Nanobody design against a Candidatus Paceibacterota nucleotidyltransferase domain protein

The target is the polymerase beta nucleotidyltransferase domain-containing protein from Candidatus Paceibacterota.

Target sequence: MTDLNIITSDFKDSDVSFVGLFGSRASGVHTAGSDYDFLIEFEPDKKYTMLDLSNLKGRLEKRLGASVDLVTTNSIHPYMKKNILSNIQVLYDTRSRSSFS

Starting nanobody binder, numbered sequentially along the chain: DVQLVESGGGLVQPGGSLRLSCAYSGSISGLNYRDWYRQAPGKERELVAGISYNILDGADSTNYADSVKGRFTISRDSAKNTVYLQMNSLKPEDTAVYYCNASLRVFGEEYNYWGQGTQVTVSS

Backbone model:
Amino acid sequence: MTDLNIITSDFKDSDVSFVGLFGSRASGVHTAGSDYDFLIEFEPDKKYTMLDLSNLKGRLEKRLGASVDLVTTNSIHPYMKKNILSNIQVLYDTRSRSSFS
Amino acid sequence: DVQLVESGGGLVQPGGSLRLSCAYSGSISGLNYRDWYRQAPGKERELVAGISYNILDGADSTNYADSVKGRFTISRDSAKNTVYLQMNSLKPEDTAVYYCNASLRVFGEEYNYWGQGTQVTVSS
């Protein structure tokens, strides 16, 4: 059982439909004190606030015992996109796949 | 860097079975969707079956086209980095070139990698 499955409900309860891990923890060069860097997407019909993000971040930090950086796909600086794609590990993806019909 | 190799195609009689394999290699950790498509002559390529693994849930998610439900089963072997398509009760309309695919959809884009294809022919 991985340490990360303890945060599944935090993402589900926040209407997050995609979670990717990137940065040092995804590439394996981290220490125990390294940040968790998550790329997330919310359900497409959900509106969220900066308070929603702050509350989610705080809940994750409490469970993980380390700092958490949350990045949404629509707020990312283009410079970071290439780096994220090079080492992202997809942890959770429940987005609809419309090709099956 | 990313390579997908299909195997297991061939000629089989109606009602028969085949098992396709797709071996994945290279930098595939971010490519979450693992799918089988097929293309019959004169038709568009269509999605047949897909599998993904949700690490946070510890479970696979599978999906099938209506035309193959109950006859085809997709599965994976994470130790061998291989995905299988078990095709039972084959019909002539299943005749096609079968392709495996690995993909990631993020940032409003789809990042895809394709195998070369393997022919399945169902004929008496």
């Amino acid at each position: 059982m991985t340490d990360l499955n303890i945060i599944t409900s935090d993402f589900k309860d926040s209407d997050v439909s995609f979670v990717g891990l990137f940065g040092s923890r995804a590439s394996g060069v981290h220490t125990a004190g390294s940040d968790y860097d998550f790329l997330i997407e919310f359900e497409p019909d959900k509106k969220y606030t900066m308070l929603d993000l702050s509350n989610l971040k705080g809940r994750l930090e409490k469970r993980l015992g380390a700092s958490v950086d949350l990045v949404t796909t629509n707020s990312i600086h283009p410079y970071m996109k290439k780096n994220i794609l090079s080492n992202i590990q997809v942890l959770y993806d429940t987005r609809s796949r419309s090709s099956f019909s | 860097d990313v390579q997908l190799v299909e195997s297991g195609g061939g000629l089989v009689q109606p009602g028969g079975s085949l098992r396709l394999s797709c071996a994945y290699s290279g930098s595939i950790s971010g490519l979450n969707y693992r799918d089988w498509y097929r293309q019959a002559p004169g038709k568009e390529r269509e999605l047949v079956a897909g599998i993904s693994y949700n690490i946070l849930d510890g479970a696979d998610s599978t999906n099938y086209a209506d035309s193959v439900k109950g006859r085809f089963t997709i599965s994976r072997d994470s130790a061998k980095n291989t995905v299988y398509l078990q095709m039972n009760s084959l019909k002539p309309e299943d005749t096609a070139v079968y392709y495996c695919n690995a993909s990631l959809r993020v940032f409003g884009e789809e990042y895809n990698y394709w195998g070369q294809g393997t022919q399945v022919t169902v004929s008496s």

All structures and changes in binding described here are predicted, not measured.

Round 1 gives the binder aspartate in place of Tyr33 and tyrosine in place of Leu104. Tyr33 hydrogen-bonds to target Asp93 and rests against Arg97, while Leu104 touches target Phe18. The variant is predicted to underperform the starting design, which remains the current lead. Asp33 forms a salt bridge with target Arg97 but sits close to Asp93, and Tyr104 meets target Leu85. Repulsion between the aspartates may outweigh the new bridge, though either edit could be responsible.

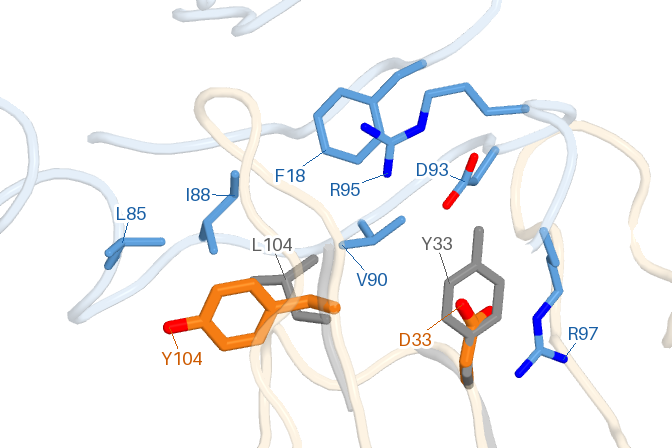
Aspartate in place of Tyr33 and tyrosine in place of Leu104 near target Phe18, Leu85, Asp93 and Arg97, with old side chains gray, new ones orange and target residues blue. Throughout, dashed lines are the polar contacts of just the one model drawn; only those that persist from model to model count as bonds in the text.

Round 2 puts phenylalanine in place of Tyr33, the partner of target Asp93 and Arg97, and aspartate in place of Arg105, whose backbone bonds to target Arg95. The prediction flags affinity as down. The backbone bond survives and Phe33 still touches target Arg97, but without a hydroxyl it cannot bond to Asp93, a plausible cost.

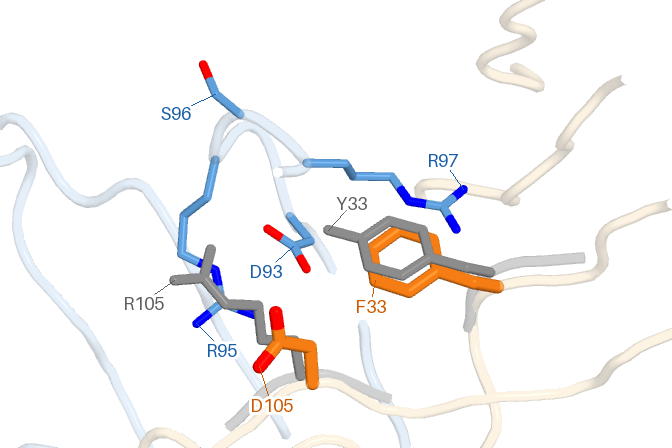
Phenylalanine in place of Tyr33 and aspartate in place of Arg105, with target Asp93, Arg95 and Arg97.

Round 3 tries tyrosine in place of Asn32, isoleucine in place of Leu56 and phenylalanine in place of Tyr111. Asn32 touches target Val90 and Tyr111 target Leu85; Leu56 nestles among target Leu4, Thr8, Phe11, Leu91 and Tyr92. Predicted affinity falls relative to the current lead. Both new rings keep the old contacts, but Ile56 reaches only target Thr8 and Tyr92 and loses its backbone hydrogen bonds. A side chain branched so near the backbone probably fits this largely hydrophobic pocket poorly.

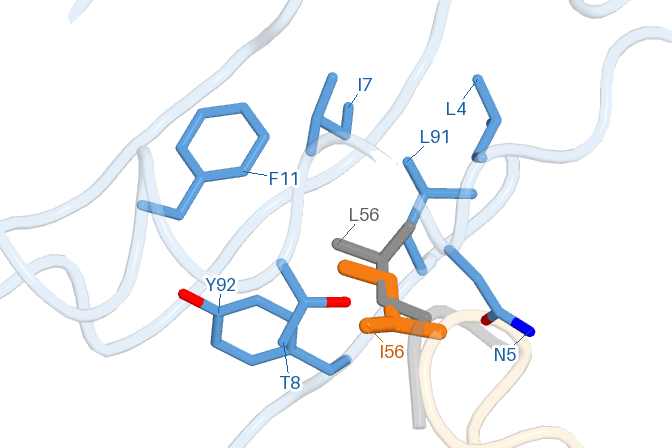
Isoleucine in place of Leu56, with target Leu4, Thr8, Phe11, Leu91 and Tyr92.

Round 4 introduces tryptophan in place of Arg105, beside target Arg95, and valine in place of Phe107, whose ring lies among target Leu39, Thr73, Ile76, Lys81 and Leu85. Modelled binding deteriorates sharply. The binder cannot be placed reliably, so its new contacts are unknown. Valine may be too small for the ring's pocket, but the tryptophan could also contribute.

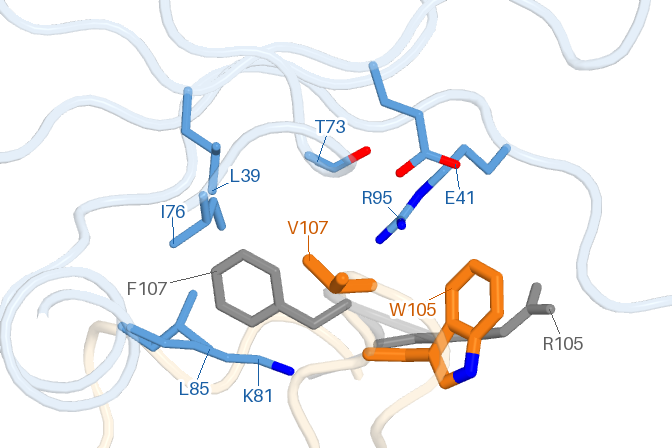
Tryptophan in place of Arg105 and valine in place of Phe107, with target Leu39, Ile76, Leu85 and Arg95.

Round 5 combines arginine in place of Asn54, tryptophan in place of Leu104 and serine in place of Arg105. Asn54 touches target Tyr92 and bonds to the Asp93 backbone; the others meet target Phe18 and Arg95, respectively. The set appears highly detrimental to predicted binding. No dependable arrangement of the complex emerges, leaving no contacts to explain the drop.

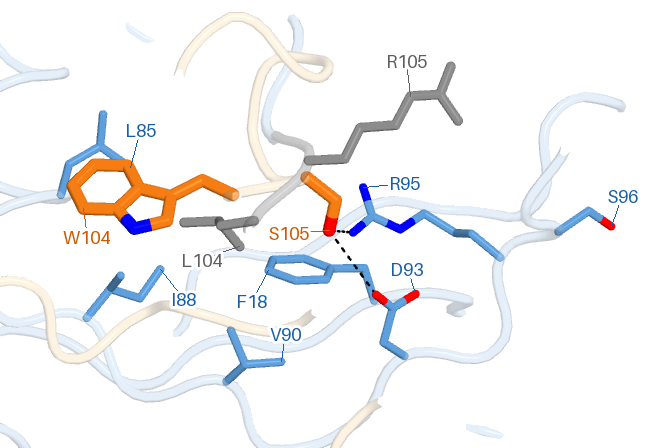
Tryptophan in place of Leu104 and serine in place of Arg105, with target Phe18, Leu85 and Arg95.

Round 6 puts methionine in place of Ser52, which has no lasting target contact, and tyrosine in place of Ile55, which touches target Gln89 and pairs backbones with Leu91. The computed verdict is improvement, and both edits pass into the current lead. Met52 rests on target Asp93, while Tyr55 keeps the backbone pairing and reaches target Met1. The longer side chains probably cover more surface, though their contributions cannot be separated.

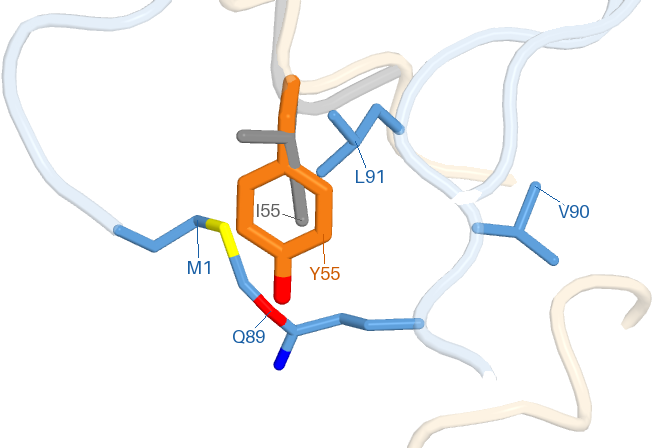
Tyrosine in place of Ile55, with target Met1, Gln89, Val90 and Leu91.

Round 7 tries glycine in place of Ser29, tyrosine in place of Asn32 and aspartate in place of Gly50. Ser29 skims target Ile88 to Val90, Asn32 now bonds to target Asp93, and Gly50 grazes target Arg97. This binder is expected to underperform the current lead. Asp50 gains a salt bridge to target Arg97, but Tyr32 lacks the hydrogen bond and binder Met52 leaves target Asp93. Those losses may outweigh the bridge.

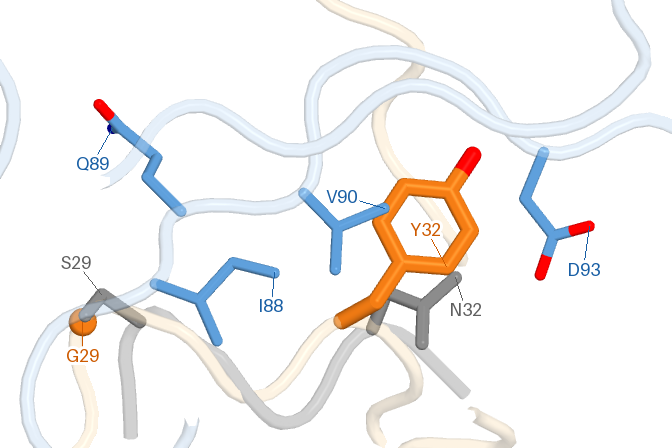
Glycine in place of Ser29 and tyrosine in place of Asn32, with target Ile88, Val90 and Asp93.

Round 8 brings tryptophan in place of Tyr33, histidine in place of Tyr55 and threonine in place of Leu56. In that order, the old residues bond to target Asp93, pair with target Leu91 and fill the pocket at target Phe11. Affinity is flagged lower in the prediction. All three interactions disappear, as does the salt bridge from binder Asp57 to target Lys12. His55 bonds to target Asp3, apparently too little to compensate for a loosened CDR2 loop.

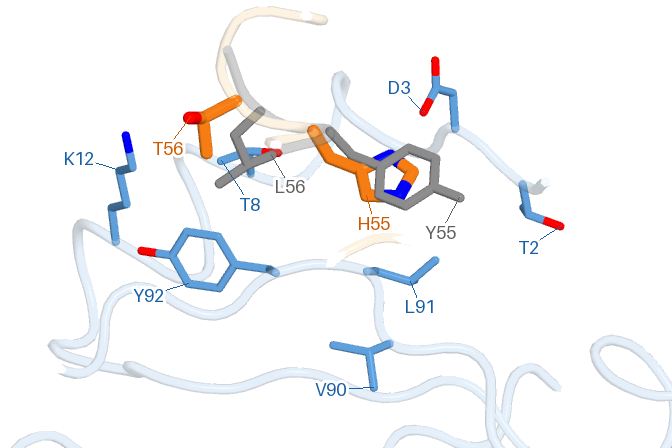
Histidine in place of Tyr55 and threonine in place of Leu56 near target Asp3, Lys12 and Leu91, with the old binder laid onto the new pose.

Round 9 uses serine in place of Gly50, methionine in place of Asn54 and aspartate in place of Tyr111. The originals brush target Arg97, bond to the target's Asp93 backbone and touch target Leu85, respectively. Computed affinity falls. Met54 lies against target Tyr92 and Asp93 without that bond, binder Tyr55 switches its backbone pairing to target Val90, and binder Leu56 leaves target Thr8. Asn54 may help keep the loop in register.

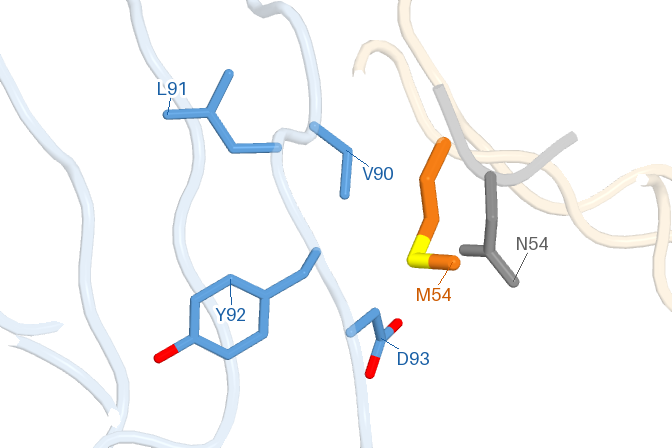
Methionine in place of Asn54 near target Val90 to Asp93, with the old binder laid onto the new pose.

Round 10 puts phenylalanine in place of Tyr55, valine in place of Leu56 and histidine in place of Asp57. This stretch pairs with target Leu91, fills the Phe11 pocket and bridges to Lys12. Binding deteriorates in the model. Phe55 loses its backbone pairing, Val56 touches only target Asn5 and Leu91, and His57 makes no salt bridge. An underfilled pocket and the missing charge pair are likely causes.

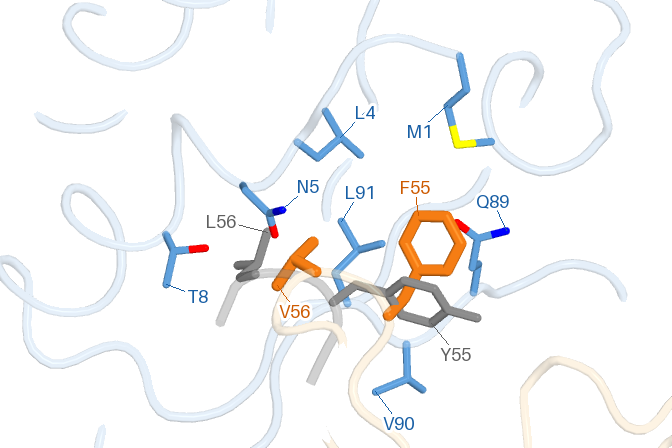
Phenylalanine in place of Tyr55 and valine in place of Leu56, with target Met1, Leu4, Asn5 and Leu91.

Round 11 tries proline in place of Tyr33, methionine in place of Leu56 and phenylalanine in place of Leu104. Tyr33 bonds to target Asp93, Leu56 occupies its pocket, and Leu104 now only grazes target Leu85, Ile88 and Val90. These edits appear severely detrimental to computed binding. The complex is too uncertain to read, although proline, which restricts the backbone, might distort CDR1.

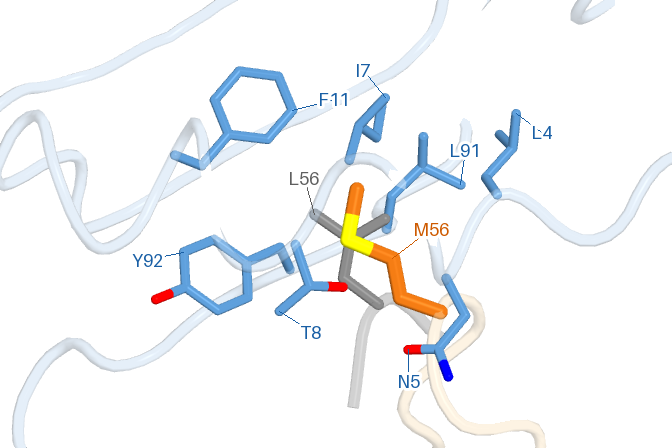
Methionine in place of Leu56, with target Leu4, Thr8, Phe11 and Tyr92.

Round 12 introduces glutamate in place of Gly50, serine in place of Asn54 and valine in place of Leu56. The old residues meet target Arg97 lightly, the Asp93 backbone and the Phe11 pocket, respectively. The predicted verdict is major impairment. No trustworthy binding geometry results; shortening two CDR2 contact residues together may leave the loop poorly anchored.

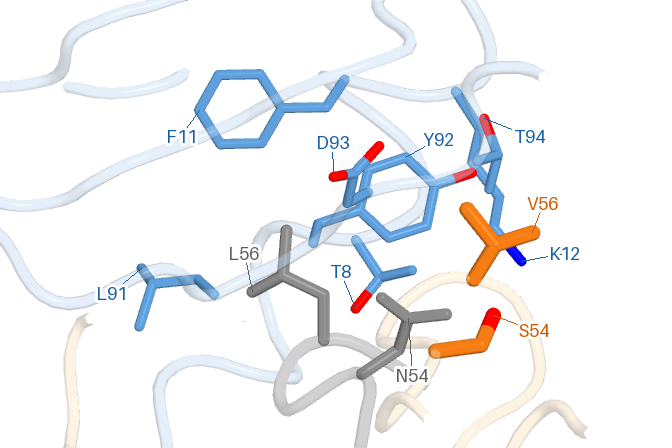
Serine in place of Asn54 and valine in place of Leu56 near target Phe11, Tyr92 and Asp93, with the variant laid onto the earlier design's pose.

Round 13 puts methionine in place of Gly30, which pairs backbones with target Ile88, and isoleucine in place of Leu104, loosely beside target Leu85, Ile88 and Val90. The variant is predicted to trail the current lead. Met30 keeps the pairing and adds packing against target Leu85 and Ile88, while Ile104 settles on target Val90. These contacts do not explain the decline.

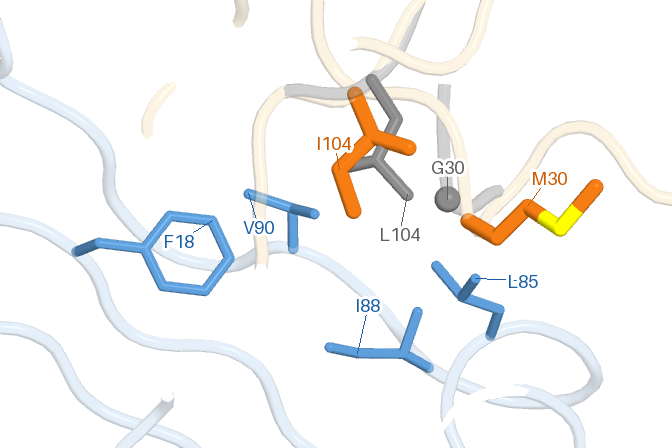
Methionine in place of Gly30 and isoleucine in place of Leu104, with target Leu85, Ile88 and Val90.

Round 14 combines glutamine in place of Met52, asparagine in place of Asp57 and leucine in place of Arg105. Met52 touches target Asp93, Asp57 bridges to target Lys12, and Arg105 bonds to target Arg95 and Ser96. The model flags reduced affinity. Gln52 bonds to the target's Asp93 backbone, but neutral Asn57 loses the salt bridge and Leu105 the bond to target Ser96. Either loss could matter.

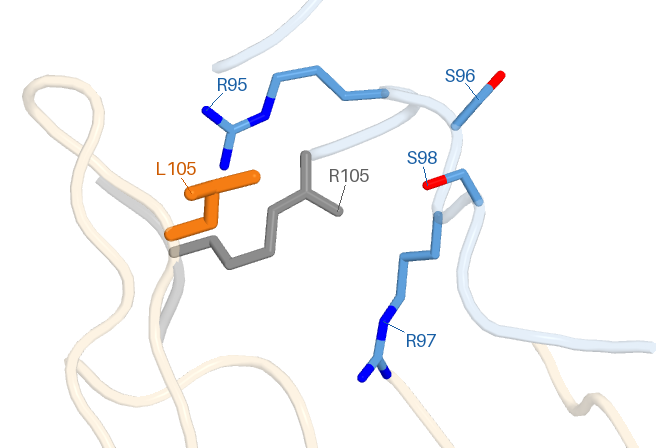
Leucine in place of Arg105, with target Arg95 to Ser98.

Round 15 tries aspartate in place of Tyr33 and arginine in place of Asn54, both hydrogen-bond partners of target Asp93, plus alanine in place of Val106, which touches target Phe18. Predicted affinity falls steeply. Asp33 brings negative charge near target Asp93, Arg54 and Ala106 make only glancing contact, and binder Asn32, Tyr55 and Leu56 lose hydrogen bonds. Repulsion and poorer fit probably compound each other.

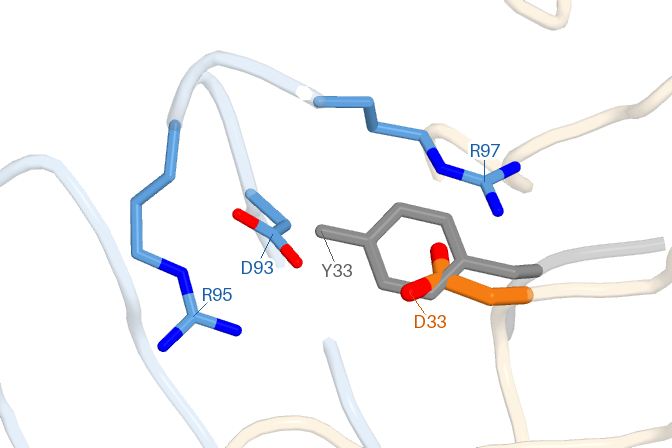
Aspartate in place of Tyr33, with target Asp93, Arg95 and Arg97.

Round 16 puts aspartate in place of Asn32, which touches target Val90 and bonds to Asp93, and threonine in place of Leu104, which skims target Leu85, Ile88 and Val90. Expected binding deteriorates. Asp32 bonds to the target's Val90 backbone instead, and Thr104 brushes only target Leu85. An acid is probably a poor substitute for an amide that can donate a hydrogen bond to target Asp93.

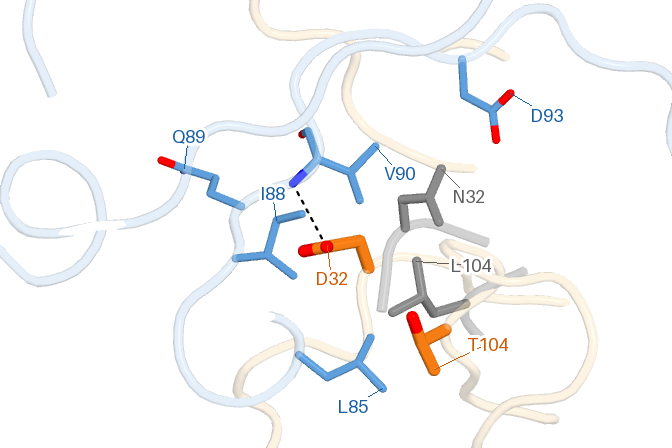
Aspartate in place of Asn32 and threonine in place of Leu104, with target Leu85, Val90 and Asp93.

Round 17 uses asparagine in place of Gly30, glutamine in place of Tyr33 and threonine in place of Phe107. The originals engage target Ile88, Asp93 and the pocket around Leu39 and Ile76, respectively. The combination appears detrimental to modelled binding. The new residues hydrogen-bond to target Leu85, Arg97 and Glu41, in that order, but Thr107 gives up the ring's packing. Polar contacts seemingly fail to repay the lost hydrophobic burial.

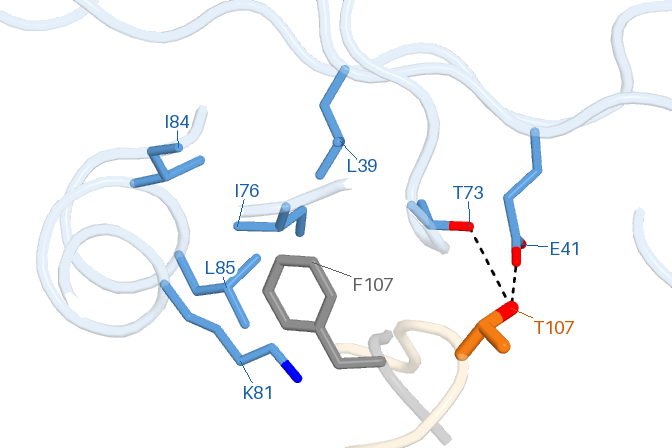
Threonine in place of Phe107, with target Leu39, Glu41, Ile76 and Leu85.

Round 18 brings alanine in place of Ser103, isoleucine in place of Leu104 and arginine in place of Glu110. Leu104 grazes target Leu85, Ile88 and Val90; the others have no stable target contact. The predicted verdict is improvement, and this variant becomes the current lead. Ile104 packs against all three, Ala103 stays off the target, and Arg110 sits near the like charge of target Arg97. Binder Tyr33 loses its bond to target Asp93. Closer hydrophobic packing may outweigh these costs, but isoleucine cannot take sole credit: it also features in round 13, where Met30 perhaps competes for the same patch.

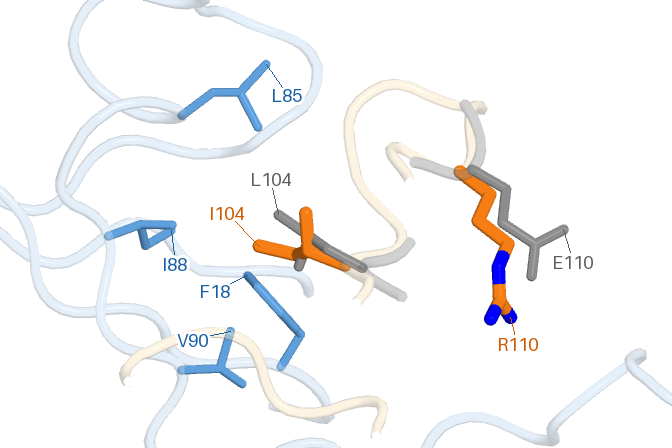
Isoleucine in place of Leu104 and arginine in place of Glu110, with target Phe18, Leu85, Ile88 and Val90.

Round 19 puts glycine in place of Asp35 and glutamate in place of Asp57, which form salt bridges with target Arg97 and Lys12, respectively. This binder is predicted to underperform the current lead. Glu57 keeps its bridge, but Gly35 makes no contact, and binder Tyr33 and Asn63 also let go of target Arg97. Asp35 probably holds that arginine in position for its neighbours.

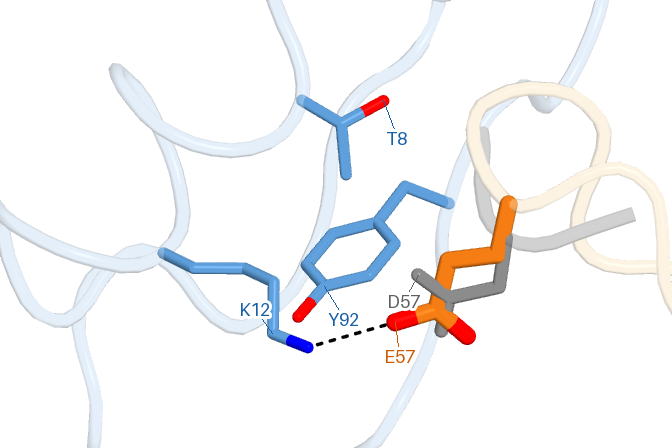
Glutamate in place of Asp57, with target Thr8, Lys12 and Tyr92.

The best design overall comes from round 18 and carries Met52, Tyr55, Ala103, Ile104 and Arg110. It is predicted to bind far better than the start, with moderate confidence in the modelled interface.

Final sequence: DVQLVESGGGLVQPGGSLRLSCAYSGSISGLNYRDWYRQAPGKERELVAGIMYNYLDGADSTNYADSVKGRFTISRDSAKNTVYLQMNSLKPEDTAVYYCNAAIRVFGERYNYWGQGTQVTVSS

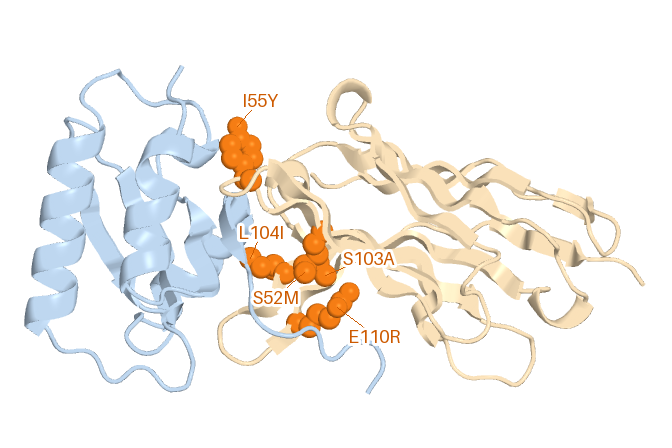
The whole final complex, with the target pale blue, the binder pale orange and side chains that differ from the start as orange spheres.

The predictions favor a binder with two hydrophobic anchors: leucine at 56, in the pocket lined by target Leu4, Phe11, Leu91 and Tyr92, and phenylalanine at 107, against target Leu39, Ile76 and Leu85. Binder Ile104 and Val106 extend the nonpolar contact to target Ile88, Val90 and Phe18, while binder Tyr55 pairs backbones with target Leu91. Met52 arrives with an improvement but has no steady contact in the final model. The favored polar groups are amides at binder positions 32 and 54 for target Asp93, and acids at 35 and 57 for target Arg97 and Lys12, with tyrosine at 33 lying against that arginine.

The predictions disfavor acids at binder positions 32 and 33, beta-branched residues at 56, small residues at 107, and removal of either salt bridge. New polar contacts elsewhere do not rescue designs that give up an anchor. Since every round changes several residues, each single-position preference remains an inference.